# Shaping a helical minibinder against acylphosphatase

This site on acylphosphatase poses a mixed chemical problem. A glycine-rich loop, with exposed backbone groups, leads into a helix bearing positive charges, small hydroxyl groups and aromatic rings. A binder has to cover this surface while compensating the polar groups for the water they lose.

Target sequence: MNQTKPVKKHVYISGRVQGVGFRSFLKSNAARIGINGWVKNLPDGRVEAVFAGEKEKVARILQLAKEGPAWARVDNIEEEDQPYKNDYNGFKIKF

Starting minibinder, 71 residues: SLTPDEIEVANLAGDIAYLARELKMNREEFFRELAEIIRRYLSGAISAREGVAELRRLNARADAALMREQQ

Predicted complex (target, then binder):
């Protein structure tokens, strides 16, 4: 069982997801759960994020992303597994 | 079409409003500061770039305040 090895998920979130506090929502929850990575708004209106950490913790932040903050409407999330390389210190909003 | 800075003003306003709604303490102060920055931007007293800079500082303060409440 490889439960001690962290995972990395790269996601693209579509819907009414910008201007509704999505970046702050993810940063606050990632800090509380213990997830490393980042989130940014894309010019095409999507939110892009990377979640890196323990498998169960990444699953929790991903479920929160699917729900979104109260005024968001999440229409779709594209997920890609990526090799974990311990590339992140904390969770940041990228501009 | 909007410039990148104009888009970011709107997006940062949303981020700050989310943080302020989550706060138990000083919520009204953060909403008043947000509203003041937005009024100055919309009136032309500050540029979009200046608005983004002020909003990023307010966002950092609101984020720090929320993190303290969650400890």
């Amino acid at each position: 069982m490889n439960q001690t090895k962290p995972v990395k998920k790269h996601v693209y979130i579509s819907g009414r997801v910008q201007g509704v506090g999505f970046r702050s929502f993810l940063k606050s929850n990632a800090a509380r759960i213990g997830i490393n990575g980042w989130v940014k708004n894309l010019p095409d209106g999507r939110v892009e994020a990377v979640f890196a950490g323990e498998k169960e913790k990444v699953a929790r932040i991903l479920q929160l992303a699917k729900e979104g903050p109260a005024w968001a409407r999440v229409d779709n999330i594209e997920e890609e597994d990526q090799p974990y390389k311990n590339d992140y210190n904390g969770f940041k909003i990228k501009f | 079409s909007l410039t990148p800075d104009e888009i970011e003003v709107a997006n940062l306003a949303g981020d700050i409003a989310y943080l302020a709604r989550e706060l138990k303490m000083n919520r009204e102060e953060f909403f008043r500061e947000l509203a003041e920055i937005i009024r100055r931007y919309l009136s032309g007293a500050i540029s979009a770039r200046e608005g983004v800079a002020e909003l990023r500082r307010l966002n950092a303060r609101a984020d720090a305040a929320l993190m303290r409440e969650q400890q």

The binder approaches with its first and third helices. At the start, its Glu8 and Asp15 form salt bridges with target Arg23, and its Asp63 pairs with target Lys27. Binder Tyr18 lies against target Phe25 and Pro69, while binder Leu12 and Arg56 meet target Phe95.

Every structure and binding outcome here is computed rather than measured. Each round modifies the best design so far and is compared with it, and only improvements are carried forward.

## Round 1: Asp15Leu + Asp63Tyr

Binder Asp15 touches target Ser24 and pairs with Arg23, and binder Asp63 pairs with target Lys27. With leucine and tyrosine in their places, predicted affinity is much lower, and no reliable binding arrangement emerges. The lost salt bridges are a likely cause, though neither change can be blamed separately.

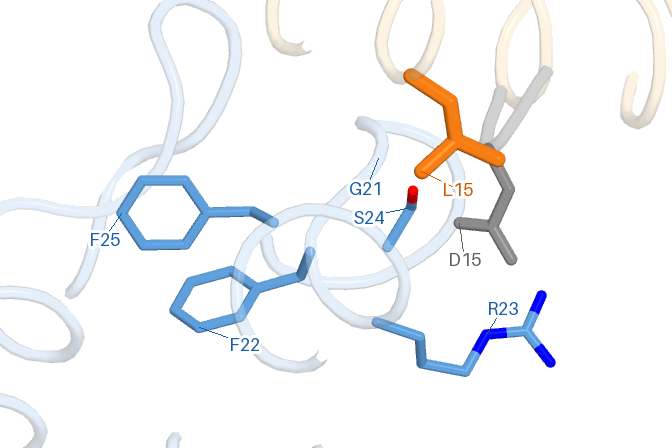
Asp15Leu beside target residues Gly21 to Phe25, with the old side chain gray, the new one orange and the target's residues blue. Each close-up shows one of several predicted models, with close polar atoms joined by dashes; the text goes by what most predictions agree on, which may be fewer bonds.

## Round 2: Leu66Gly

Leu66, in the binder's third helix, only grazes target Ser28. The glycine variant is predicted to bind worse. It keeps no consistent contact here, and glycine's flexibility may also destabilize the helix.

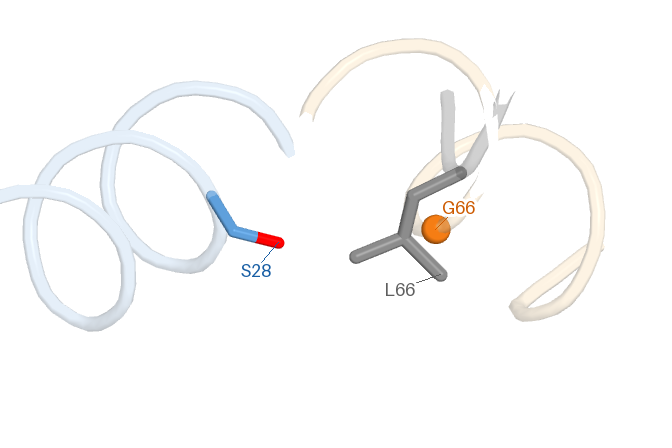
Leu66Gly with target Ser28.

## Round 3: Gly14Asn

Gly14, in the binder's first helix, lightly contacts the target loop at Gly19, Val20 and Gly21. Asparagine brings a large predicted loss and leaves the binder's placement uncertain. The helix probably passes too close to the loop to accommodate this side chain.

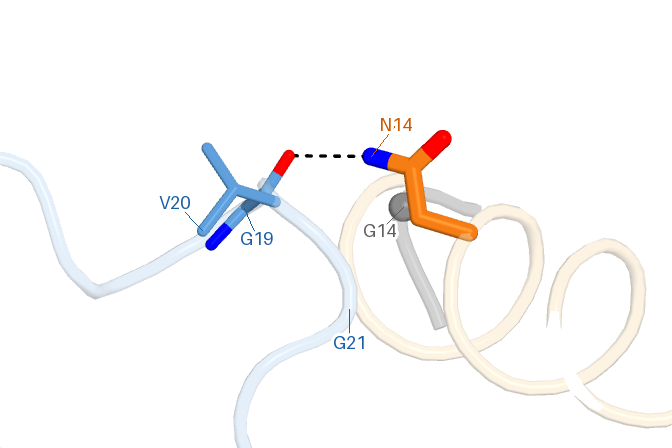
Gly14Asn with target Gly19, Val20 and Gly21.

## Round 4: Glu8Met

Glu8, early in the binder's first helix, pairs with target Arg23 and rests against Phe95. With methionine, the modelled interaction gets much weaker, and the complex has no dependable geometry. Methionine offers length but no charge, which suggests that the salt bridge matters.

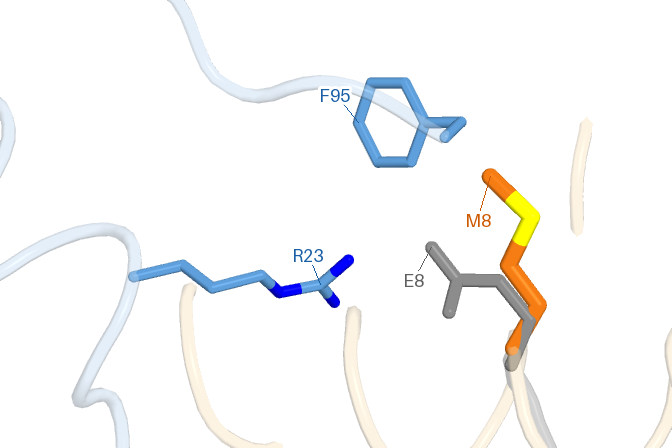
Glu8Met laid onto the earlier design's pose, with target Arg23 and Phe95.

## Round 5: Asp63Glu

Asp63, in the binder's third helix, forms a salt bridge with target Lys27. Glutamate extends the same charge by one carbon. Predicted affinity is higher, and the change is kept.

Glu63 retains the bridge, lies against target Lys27 and Ser24, and hydrogen-bonds to Ser24, so the extra reach plausibly improves the fit. The first helix adjusts too. Binder Asp15 trades its packing against target Arg23 and Ser24 for hydrogen bonds to the backbone of Val20 and Gly21, while binder Asn11 loses its bond to target Gly19.

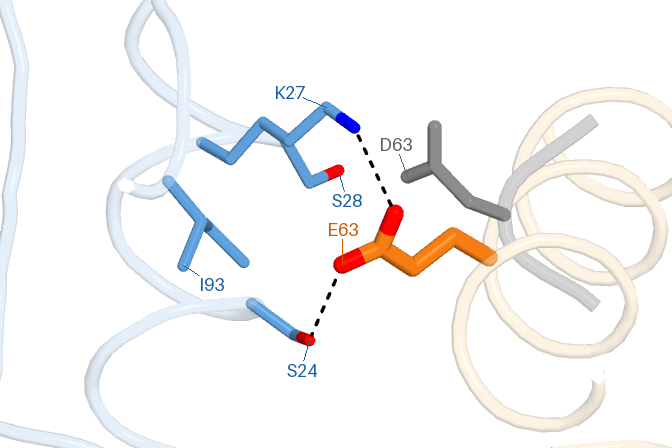
Asp63Glu with target Ser24, Lys27, Ser28 and Ile93.

## Round 6: Gln70Arg

Gln70, near the binder's C-terminus, brushes target Ser28. With arginine, predicted binding is essentially unchanged, so glutamine stays. The arginine finds no lasting partner on the target, which may be why it matters so little.

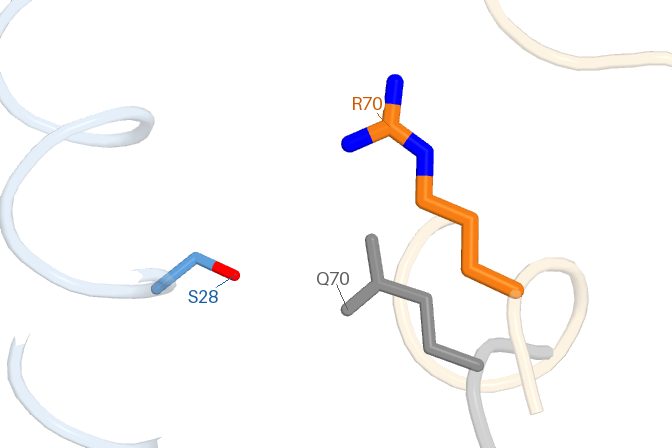
Gln70Arg with target Ser28.

## Round 7: Asn59His + Gln70Arg

In the binder's third helix, Asn59 hydrogen-bonds to target Ser24, and Gln70 just reaches target Ser28. The pair gives a predicted gain, and both changes are carried forward.

His59 keeps the bond to Ser24. Arg70 now hydrogen-bonds to Ser28, although it sits near the like charge of target Arg32. Binder Asn11 switches from target Gln18 back to Gly19, binder Leu12 meets target Phe95, and binder Asp15 gives up its loop bonds to lie against target Arg23. Since Gln70Arg alone is neutral, histidine seems necessary for the gain, but it may act together with the arginine.

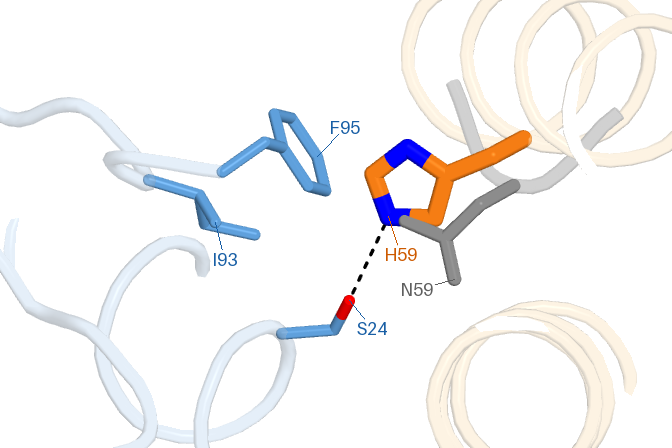
Asn59His with target Ser24, Ile93 and Phe95.

## Round 8: Leu19Phe

Leu19, in the binder's first helix, sits against target Ser24. With phenylalanine, predicted binding is far weaker. The ring adds contacts with target Lys27 and Ile93, but binder Glu8 loses its bridge to target Arg23, binder His59 its bond to target Ser24, and binder Arg21 its contact with target Trp71. The extra bulk appears to push other pairs out of alignment.

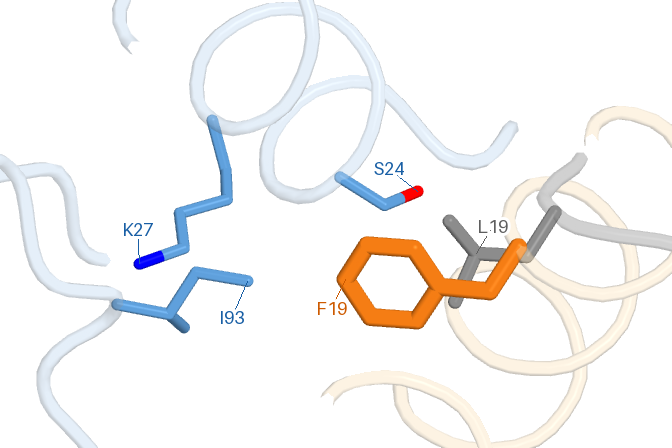
Leu19Phe with target Ser24, Lys27 and Ile93.

## Round 9: Glu8Tyr

In the best design so far, binder Glu8 pairs with target Arg23. Tyrosine lowers predicted affinity sharply. It settles against target Phe95, but this aromatic contact apparently cannot replace the salt bridge, in keeping with the methionine result.

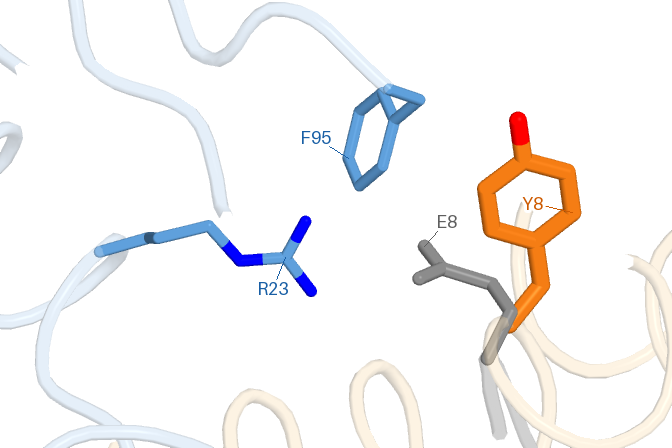
Glu8Tyr with target Arg23 and Phe95.

## Round 10: Ala10Pro

Ala10, in the binder's first helix, makes only glancing contact with target Gly19. The proline variant is predicted to bind better and becomes the best design so far. Its contact with Gly19 is just as faint, so the contacts do not explain the gain. Proline usually disrupts helices, and any helpful reshaping of the backbone here is conjecture.

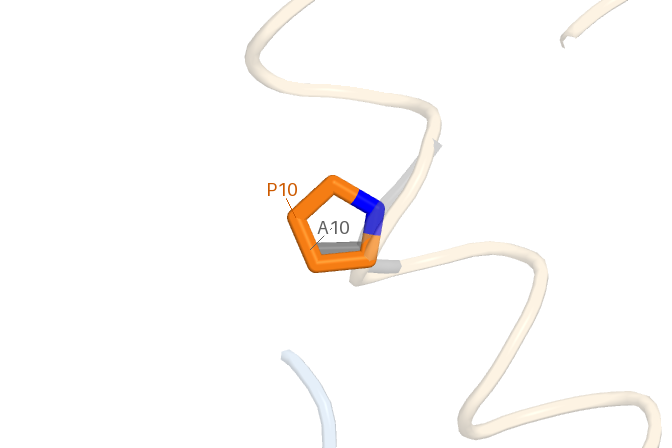
Ala10Pro, with no target residue close enough to be drawn.

## Round 11: Asp15Ser

Binder Asp15 now nestles against target Arg23 and Ser24, forming a salt bridge with the former and hydrogen bonds with the latter's backbone and side chain. Serine causes a large predicted loss, with no trustworthy docked structure. A short, neutral hydroxyl probably cannot sustain the network built around the carboxylate.

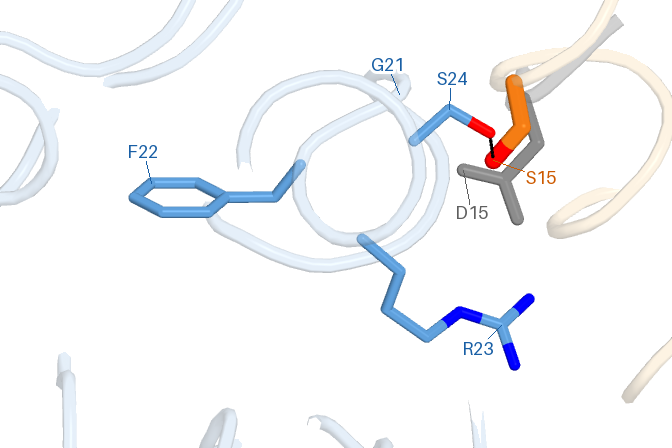
Asp15Ser with target Gly21, Phe22, Arg23 and Ser24.

## Round 12: His59Trp

Binder His59 hydrogen-bonds to target Ser24. When tryptophan replaces it, the modelled interaction gets far weaker. Trp59 still bonds to Ser24 and also touches target Lys27 and Ile93, so no lost contact accounts for the result. The larger ring may simply crowd the site.

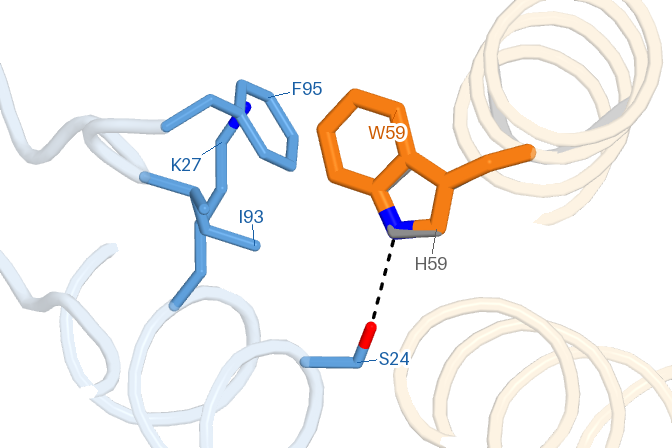
His59Trp with target Ser24, Lys27, Ile93 and Phe95.

## Round 13: Asn11Thr

Asn11, in the binder's first helix, hydrogen-bonds to the backbone of target Gly19. The threonine variant is predicted to bind much worse. Thr11 touches Gly19 but bonds to target Arg23 instead, while binder Asp15 gains contact with target Gly21 and loses its bond to the Ser24 backbone. The shorter, branched side chain seems unable to preserve these backbone bonds.

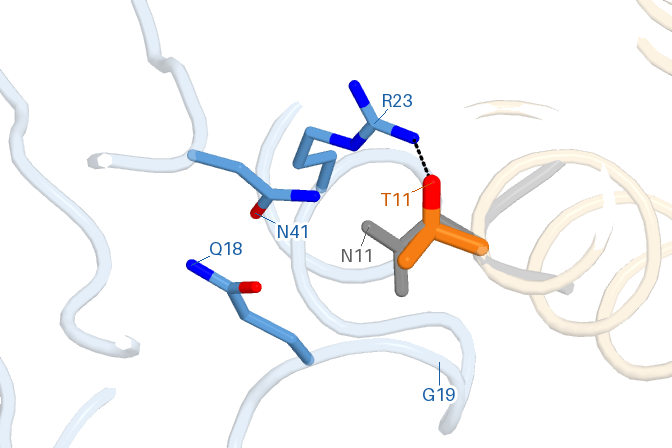
Asn11Thr with target Gln18, Gly19, Arg23 and Asn41.

## Round 14: Glu8Trp + Arg56Lys

Binder Glu8 pairs with target Arg23, and Arg56, in the binder's third helix, leans on target Phe95. Predicted affinity is far lower for the double change, and the binder cannot be placed with confidence. Losing the acid fits the earlier results at position 8, but the lysine may contribute too.

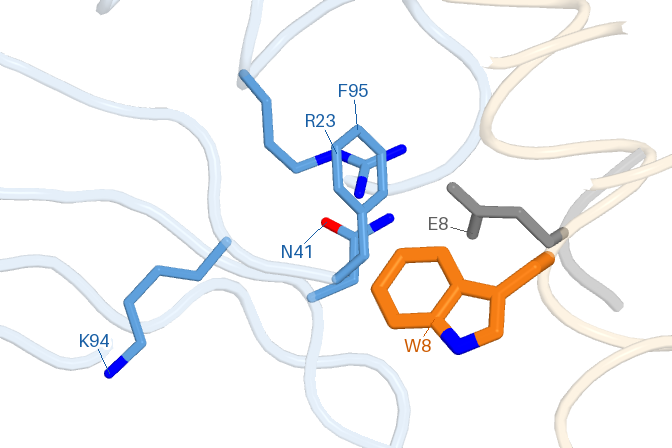
Glu8Trp with target Arg23, Asn41, Lys94 and Phe95.

## Round 15: Leu19Thr

Binder Leu19, which rests on target Ser24, becomes the smaller, polar threonine. The predicted loss is large. Thr19 scarcely reaches Ser24, suggesting that useful packing is gone. A new backbone hydrogen bond between binder Asp15 and Ser24 does not compensate, nor does separating binder Arg70 from target Arg32.

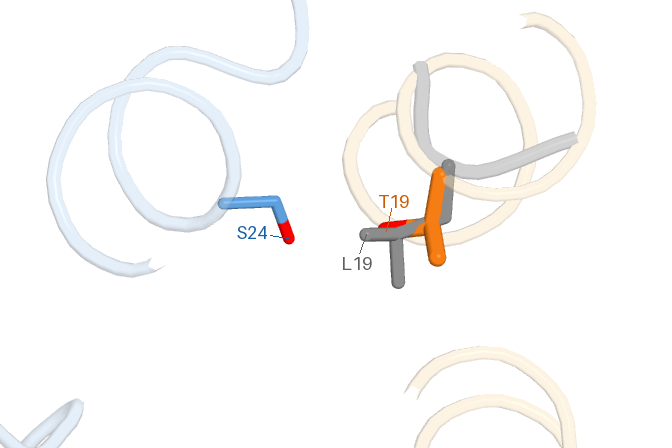
Leu19Thr with target Ser24.

## Round 16: Leu19Met

Methionine puts a flexible, unbranched hydrophobic chain where binder Leu19 meets target Ser24. Predicted binding is much weaker. Met19 keeps that contact and binder Arg70 moves clear of target Arg32, but binder Asp15 loses its bond to the Ser24 backbone. Together with phenylalanine and threonine, this suggests that leucine's particular shape matters.

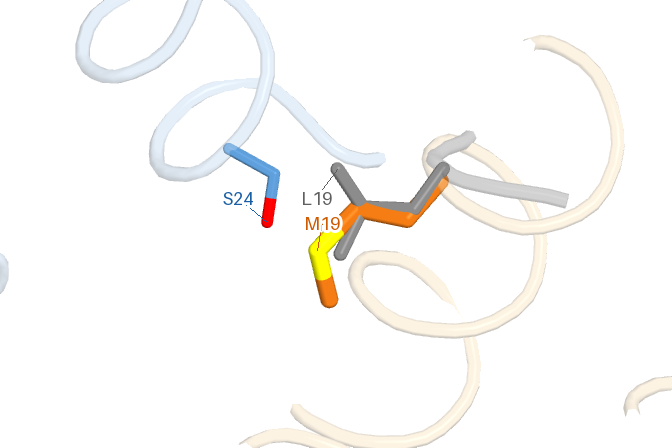
Leu19Met with target Ser24.

## Round 17: Asp15Glu + Tyr18Trp

Binder Asp15 engages target Arg23 and Ser24, while Tyr18, a turn along the same binder helix, covers target Ser24, Phe25 and Pro69. Enlarging both leaves predicted affinity about the same, and the pair is not kept.

Glu15 retains the salt bridge and hydrogen-bonds to the backbone of target Phe22, Arg23 and Ser24. Trp18 covers target Gly21, Ser24, Phe25 and Ser28. Preserving an acid and an aromatic ring may explain the tolerance, although opposing effects could also cancel.

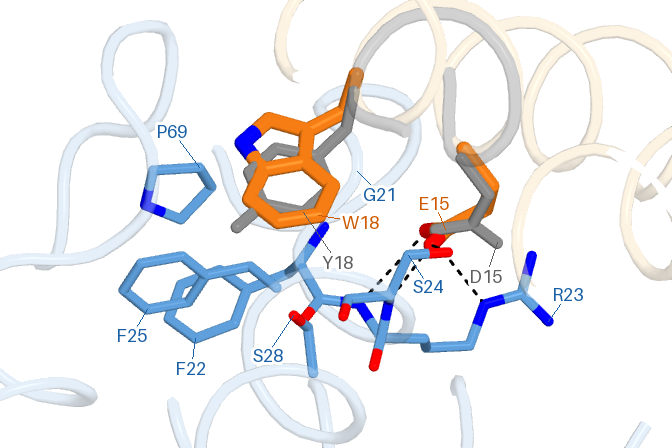
Asp15Glu + Tyr18Trp with target Gly21 to Phe25, Ser28 and Pro69.

## Round 18: Tyr18Val

Valine removes the ring that binder Tyr18 lays across target Ser24, Phe25 and Pro69. The modelled interaction gets much weaker. Val18 touches target Val20 and Gly21 instead. Binder Asn11 gains loop contacts, but binder Asp15 loses its packing and its bond to the target's Ser24 backbone. The ring probably both covers hydrophobic surface and steadies the neighbouring polar network.

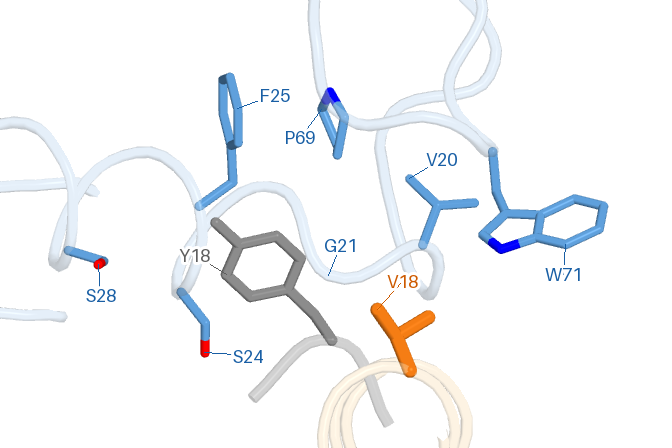
Tyr18Val with target residues including Val20, Gly21, Ser24, Phe25 and Pro69.

## The resulting design: Ala10Pro + Asn59His + Asp63Glu + Gln70Arg

The best design overall comes from round 10 and is predicted to bind far better than the start.

Final sequence: SLTPDEIEVPNLAGDIAYLARELKMNREEFFRELAEIIRRYLSGAISAREGVAELRRLHARAEAALMRERQ

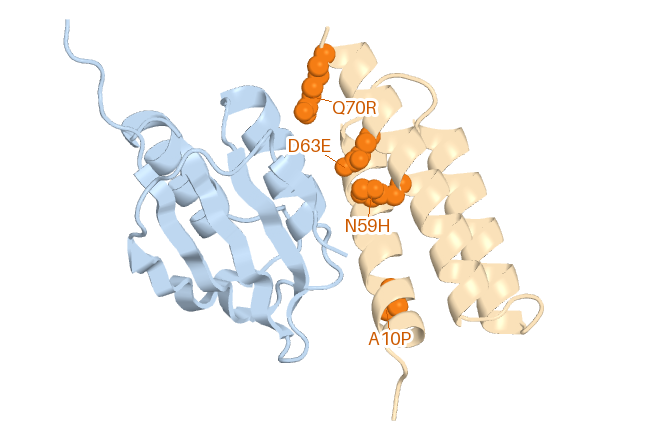
The whole final complex, with the target pale blue, the binder pale orange and the side chains that differ from the start as orange spheres.

## What this target wants from a binder

The predictions favor acids facing the target's positive charges: binder Glu8 and Asp15 at target Arg23, and binder Glu63, in preference to aspartate, at target Lys27. They also favor well-placed hydrogen bonds, from binder Asn11 to the backbone of target Gly19 and from binder Asp15 and His59 to target Ser24.

For packing, they favor an aromatic ring at binder position 18 over target Phe25, leucine at 19, and glycine at 14 beside the target loop. Glu15 and Trp18 are tolerated together. Binder Leu12 and Arg56 cover target Phe95, though neither is tested alone. Pro10 is favored for unclear reasons, and Arg70 is part of a predicted gain only alongside His59.

The changes to avoid, by these predictions, are neutralizing binder positions 8 or 15, crowding 14, 19 or 59, shortening 11, 18 or 19, and placing glycine at 66. Even methionine is a poor substitute for Leu19. At this site, added contact is not expected to help when it costs the salt bridges and backbone hydrogen bonds.